# Changing a minibinder against a Halorhodospira anti-sigma-factor antagonist

Target, an anti-sigma-factor antagonist from Halorhodospira (possibly one domain of it): MTRAALENGVDGRWRVTGRLELDTVGALWPQGTALFTAEGGVCEIDLAGVERTDSAGVALLIDWTRQARAHGGRLCLCHVPQQLLAIVHASGAEGVLEIADEPA

Starting binder, 76 residues: SEQKEIGEKRLDIIIKLVKKIQAVKNSENLEEALKEIAEEMLEIVEEALKDFPEEAAKQMKNFVKEIVEEALEIFQ

Backbone model:
Amino acid sequence: MTRAALENGVDGRWRVTGRLELDTVGALWPQGTALFTAEGGVCEIDLAGVERTDSAGVALLIDWTRQARAHGGRLCLCHVPQQLLAIVHASGAEGVLEIADEPA
Amino acid sequence: SEQKEIGEKRLDIIIKLVKKIQAVKNSENLEEALKEIAEEMLEIVEEALKDFPEEAAKQMKNFVKEIVEEALEIFQ
């Protein structure tokens, strides 16, 4: 079965890997909610390992971002896949996610 | 702006839809649970987007139906 994982990397950043889609987001959702709302401050997620995503994966990342913000923190994303950005752009909500150091 | 506001409402709808699906994915009567979610979400879309061009609500209603159909195939 298709899997996705949320891991702490060797550099202290969180990493999401695998397919971030409707059938995989359910396992990750509570993990990230617990992690990204437990502490104030800035958490970073590296998405370089995301192989595929869909609207459910976008929903997950946005909800995590909003939950972190609501609890006094921030969630920063790096190496955001173009597929994910395209979905956000199609929704007209490019500024919802906080993305680090995108090439111009 | 109107486009930004529509986008934010769409994202709220998507998040709510996916969360509702996750809550029922192991239901003994998945098809009926998903049908109820679809009906509820269509009403939520209409109310959320009532002050915007009709195409915004129409596109979002079609999206809800497509995701519910996909969920049925996946979680079966």
């Amino acid at each position: 079965m298709t899997r996705a994982a949320l891991e702490n990397g060797v550099d202290g950043r969180w990493r999401v890997t695998g397919r971030l889609e409707l059938d995989t987001v359910g396992a990750l959702w509570p993990q990230g909610t617990a992690l990204f709302t437990a502490e104030g401050g800035v958490c970073e997620i590296d998405l370089a390992g995301v192989e595929r995503t869909d609207s459910a994966g976008v929903a997950l990342l946005i909800d995590w971002t909003r939950q972190a913000r609501a609890h006094g923190g921030r969630l920063c994303l790096c190496h955001v896949p173009q597929q994910l950005l395209a979905i956000v752009h199609a929704s007209g909500a490019e500024g919802v996610l906080e993305i680090a150091d995108e090439p111009a | 702006s109107e486009q930004k506001e529509i986008g934010e409402k769409r994202l709220d709808i998507i998040i709510k839809l996916v969360k509702k699906i996750q809550a029922v994915k192991n239901s003994e009567n998945l098809e009926e649970a998903l049908k109820e979610i679809a009906e509820e979400m269509l009403e939520i879309v209409e109310e959320a987007l009532k002050d915007f061009p009709e195409e915004a609500a129409k596109q979002m209603k079609n999206f809800v139906k497509e995701i519910v159909e996909e969920a049925l195939e996946i979680f079966q």

The site on the target combined helical residues (W29, S55, A56, A59, I62, D63, R66, I87, A90, S91) with loops around L22 to G26, D54 and G92 to V96. The binder met it with helices 1 and 3.

No experiment stands behind what follows: the structures and the binding outcomes are all predictions. Each mutant was compared with the baseline, meaning the best design up to that point, and every change refers to the binder.

## 1. K19->R

K19->R was predicted to destabilize the complex. In helix 1, the lysine had rested against target W29 and formed a salt bridge with target D63. Arginine kept both interactions, so the contacts did not explain the loss.

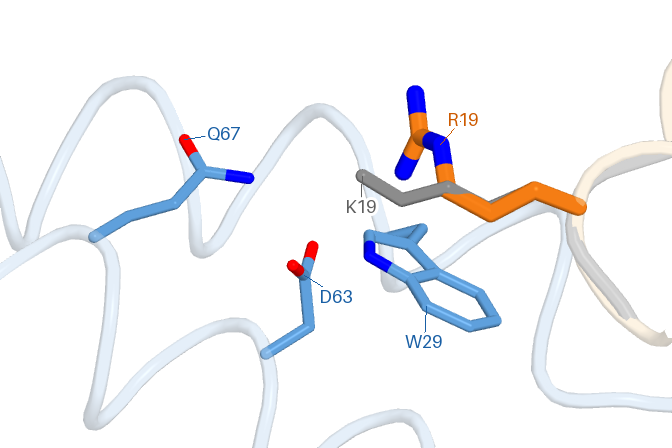
K19->R beside target W29, D63 and Q67, with the old side chain gray, the new one orange and target residues blue. These views use one predicted model apiece and draw its polar contacts as dashes; the text goes by what most predictions agree on, which may be fewer bonds.

## 2. F75->K

With F75->K, the mutant was expected to be a much weaker binder. The phenylalanine, near the end of helix 3, had covered target L22 and D23, whereas the mutant could not be placed reliably on the target. Any attraction between lysine and that aspartate apparently failed to replace the ring's nonpolar packing.

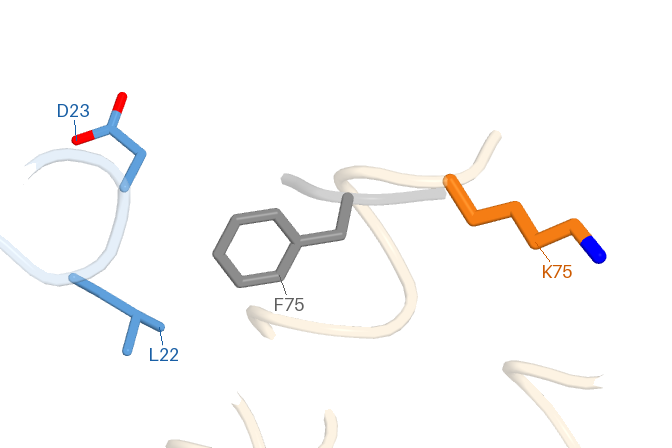
F75->K, laid onto the baseline's pose, near target L22 and D23.

## 3. I6->T/I74->T

I6->T/I74->T left predicted affinity about the same. In helix 1, I6 had only grazed target S91, and threonine made no lasting contact. In helix 3, I74 had touched target L22 and D23, while T74 reached just D23. Those lost contacts seemed dispensable, but with no gain the baseline stayed.

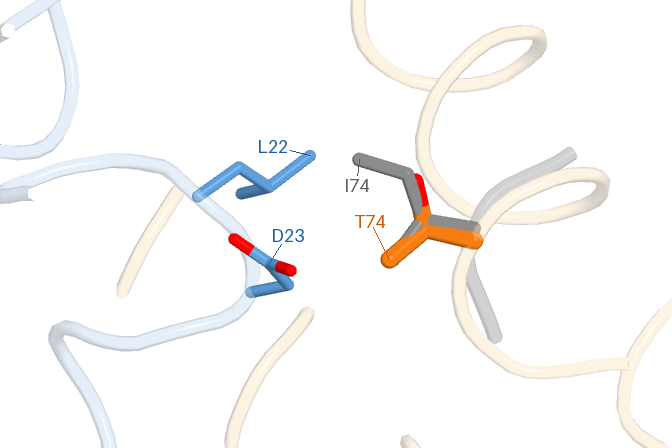
I74->T next to target L22 and D23.

## 4. K19->F

K19->F was expected to reduce affinity. The phenyl ring lay against target W29 and D63, but it could not form lysine's salt bridge. An aromatic neighbour for the tryptophan was probably poor compensation for leaving the aspartate without its partner.

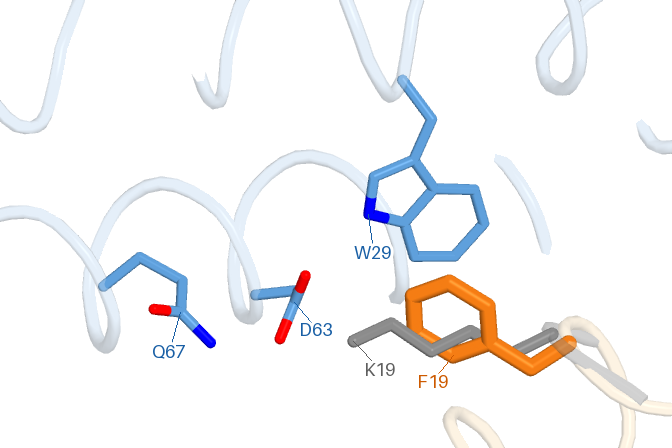
K19->F with target W29, D63 and Q67.

## 5. K19->I

The K19->I mutant was expected to be a weaker binder. Isoleucine preserved the contact with target W29 and gave up the one with D63. As with phenylalanine, this suggested that nonpolar packing did only part of lysine's job.

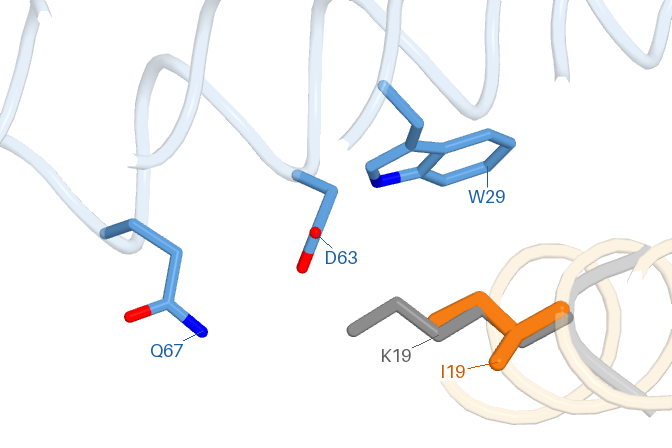
K19->I near target W29, D63 and Q67.

## 6. I15->K/F75->Y

Together, I15->K/F75->Y were predicted to destabilize the complex severely, and no dependable binding arrangement emerged. I15 in helix 1 had sat against target A59, I62 and D63, a largely nonpolar spot where a charge could be costly to bury. Tyrosine added a hydroxyl to the ring that had covered target L22 and D23. Either change, or both, could have been responsible.

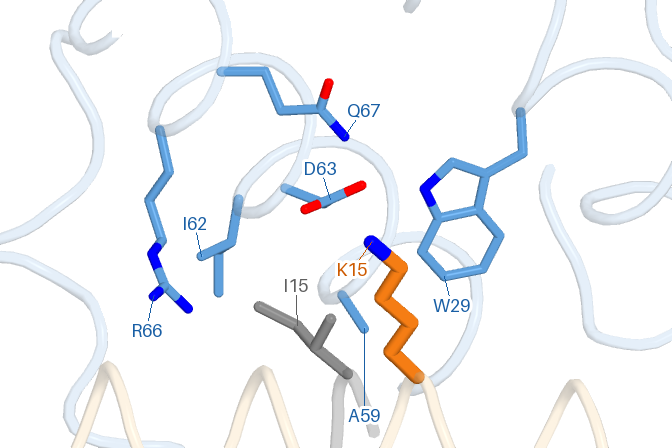
I15->K among target W29, A59, I62, D63, R66 and Q67.

## 7. K19->D

A large drop in affinity was expected from K19->D. Lysine's contacts with target W29 and D63 gave way to a complex too uncertain to interpret. Aspartate is short and would bring a negative charge toward D63, so repulsion plausibly made this worse than the neutral replacements.

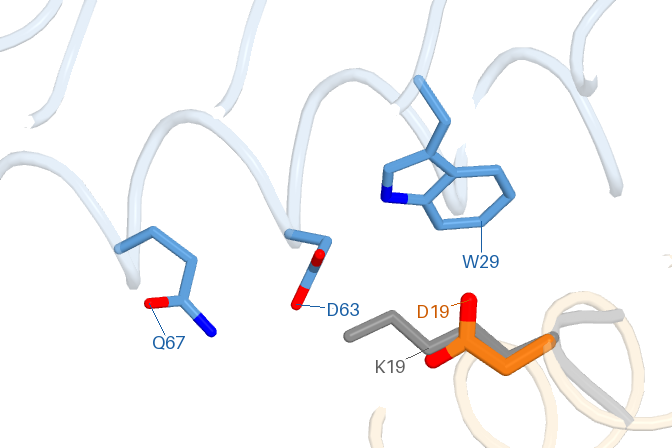
K19->D, superimposed on the baseline's pose, with target W29, D63 and Q67.

## 8. E32->K

E32->K made essentially no difference to the predicted stability of the complex. Neither side chain at this helix 2 position made a steady contact with the target, which probably explained why reversing the charge mattered so little. The starting design remained the baseline.

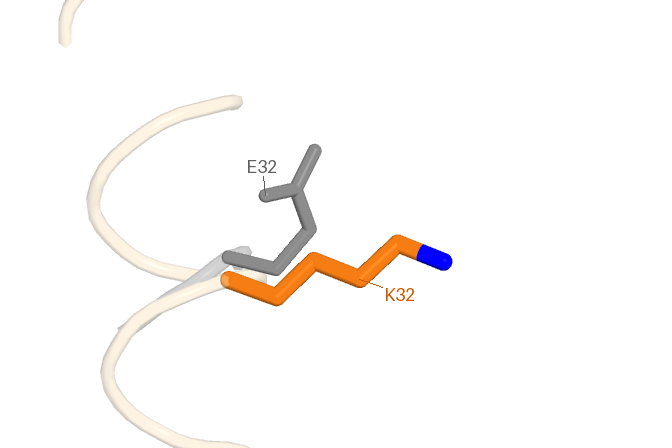
E32->K, with no target residue close enough to be drawn.

## 9. Q22->L

Q22->L was predicted to stabilize the complex and became the new baseline. The glutamine in helix 1 had hydrogen-bonded to the backbone of target L22 and touched target G26. Leucine lost that bond, kept G26 and reached target W29, while binder E70 lost contact with target L22.

A hydrogen bond at an interface must compete with water, so burying a nonpolar side chain against the tryptophan may have been worth more.

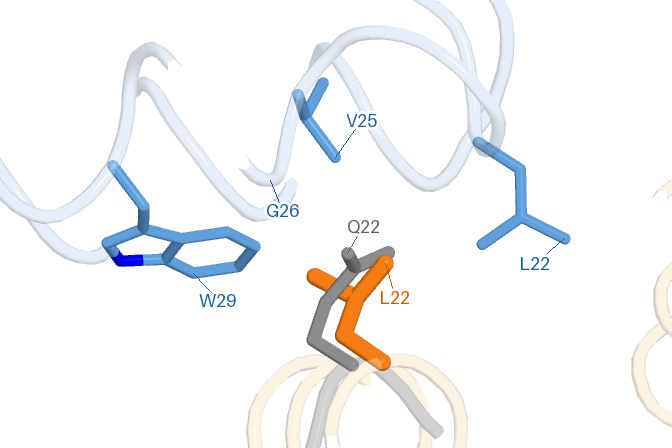
Q22->L beside target L22, V25, G26 and W29.

## 10. K19->R

Repeated on the new baseline, K19->R was again expected to reduce affinity. Arginine still met target W29 and paired with D63, just as lysine had. Its broader charged group may have fitted less comfortably, though the contacts showed no cause.

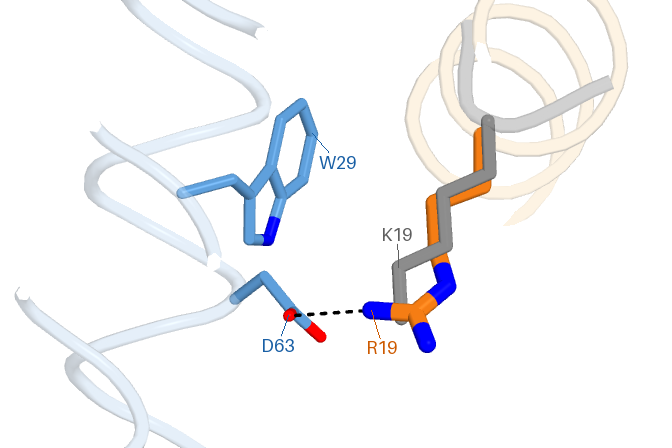
K19->R with target W29 and D63.

## 11. L11->A/I15->V

L11->A/I15->V was expected to enhance affinity, and both helix 1 changes were carried forward. L11 had touched target I62, A93 and V96, whereas alanine touched R66 and V96. Valine retained isoleucine's contacts with target A59, I62 and D63.

Nearby, binder E8 gained a salt bridge with target R66, and binder R10 settled against target G92 and hydrogen-bonded to its backbone. Smaller side chains may have let the helix seat better, but neither change was tested alone.

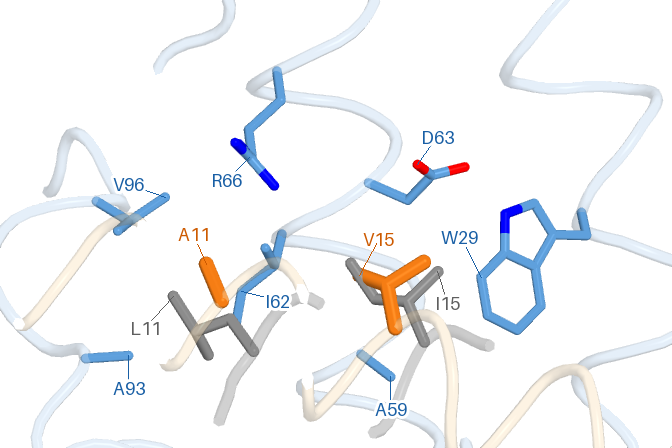
L11->A/I15->V amid target W29, A59, I62, D63, R66, A93 and V96.

## 12. V15->F

V15->F was predicted to destabilize the complex greatly. Valine had fitted against target A59, I62 and D63, but the mutant had no trustworthy placement. Since phenylalanine is also hydrophobic, size and shape were the likely problem.

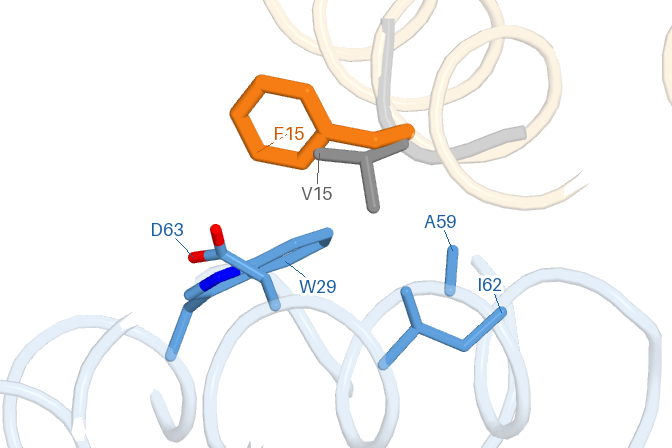
V15->F facing target W29, A59, I62 and D63.

## 13. V15->Y

V15->Y gave what was expected to be a far weaker binder. Tyrosine touched target W29 and D63, abandoning valine's contacts with A59 and I62. The binder also lost the K19 salt bridge to target D63, the R10 hydrogen bond to target G92 and the A11 contact with target R66. Losses spread along helix 1 suggested that the ring had disturbed its seating.

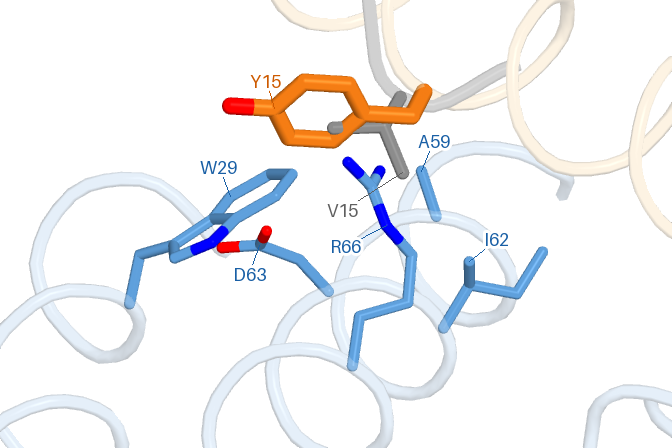
V15->Y with target W29, A59, I62, D63 and R66.

## 14. E8->Y

Affinity was expected to fall with E8->Y. In the baseline, this helix 1 glutamate formed salt bridges with target R66 and R69. Tyrosine leaned on target V96 instead, and binder A11 lost contact with R66. The new packing seemed a poor trade for an acid facing arginines.

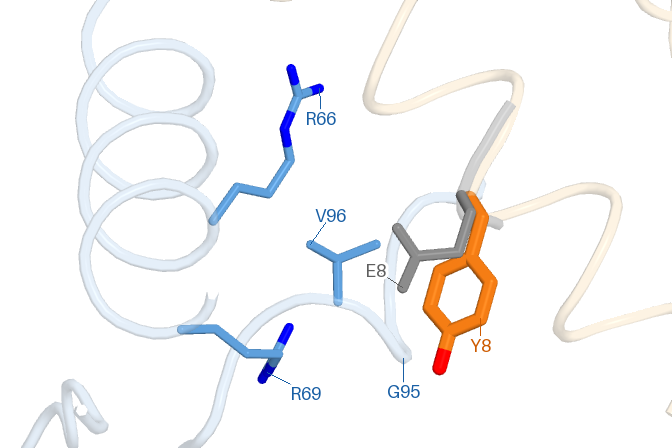
E8->Y near target R66, R69, G95 and V96.

## 15. M60->F

M60->F was predicted to stabilize the complex and joined the baseline. The methionine in helix 3 had rested on target S91, which phenylalanine only brushed. Binder R10 and Q59 lost their hydrogen bonds to the backbone of target G92 and A90, respectively, and binder A11 left target R66. These contacts did not account for the gain; better packing within the binder was one untested possibility.

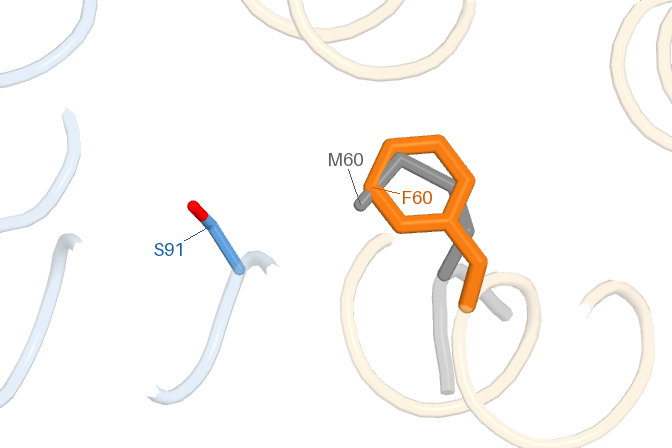
M60->F beside target S91.

## 16. G7->L/V15->W

G7->L/V15->W was expected to reduce affinity sharply, and its position on the target was unresolved. G7 in helix 1 had just skimmed target G92, A93 and V96, while V15 had met target A59, I62 and D63. Tryptophan's bulk fitted the pattern of the other aromatics at position 15, so the result said little about leucine at position 7.

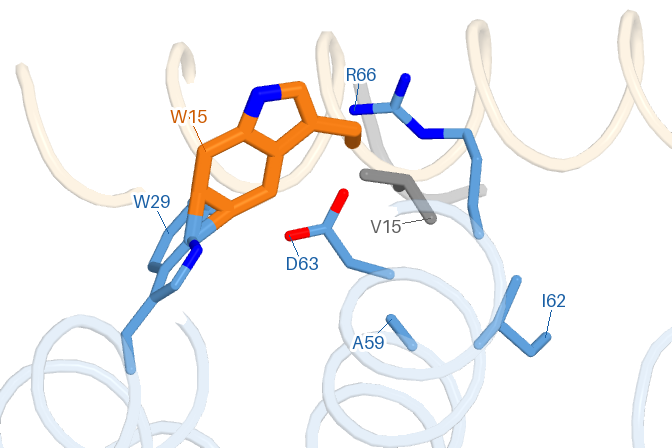
V15->W among target W29, A59, I62, D63 and R66.

## 17. G7->A/R10->N

The G7->A/R10->N mutant was expected to be a stronger binder, and both changes were kept. Alanine turned glycine's glancing approach to the target loop into packing against A93. R10 had lain against target G92, whereas asparagine hydrogen-bonded to the backbone of target S91. Alanine also favors helices more than glycine does, but the credit could not be divided between the changes.

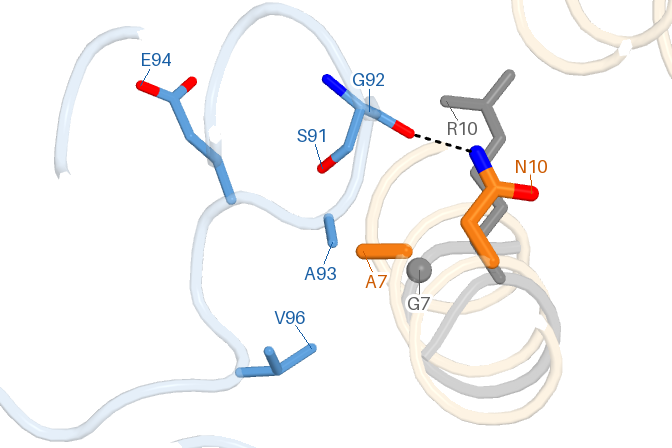
G7->A/R10->N along target S91, G92, A93, E94 and V96.

## The final design and what the target wants

The best design overall: SEQKEIAEKNADIIVKLVKKILAVKNSENLEEALKEIAEEMLEIVEEALKDFPEEAAKQFKNFVKEIVEEALEIFQ

It carried G7->A/R10->N/L11->A/I15->V/Q22->L/M60->F. It was expected to be a much stronger binder than the start, and its interface was modelled with confidence.

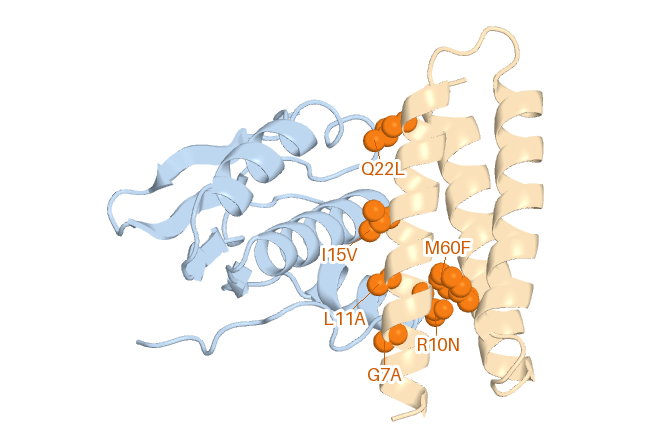
The whole final complex, with the target pale blue, the binder pale orange and the side chains that differ from the start as orange spheres.

The predictions favored a helix 1 with compact nonpolar residues toward the target: binder A7 against target A93, A11 against I62 and V96, and V15 against A59, I62 and D63. Binder V18 and L22 covered target W29. Around this patch, they favored an acid at binder position 8 for target R66 and specifically lysine at 19 for target D63. Binder D12 also paired with R66, and N10 bonded to the backbone of target S91, though neither was tested alone.

On helix 3, the predictions favored phenylalanine at 60, for unclear reasons, and keeping F75 over target L22 and D23. Position 74 appeared more forgiving. Binder F63 and I67 supplied further packing, and E70 remained near the like charge of target D54, but none of these was varied.

Above all, the predictions argued for avoiding aromatic bulk at binder position 15, a negative charge at 19 and lysine in place of the ring at 75.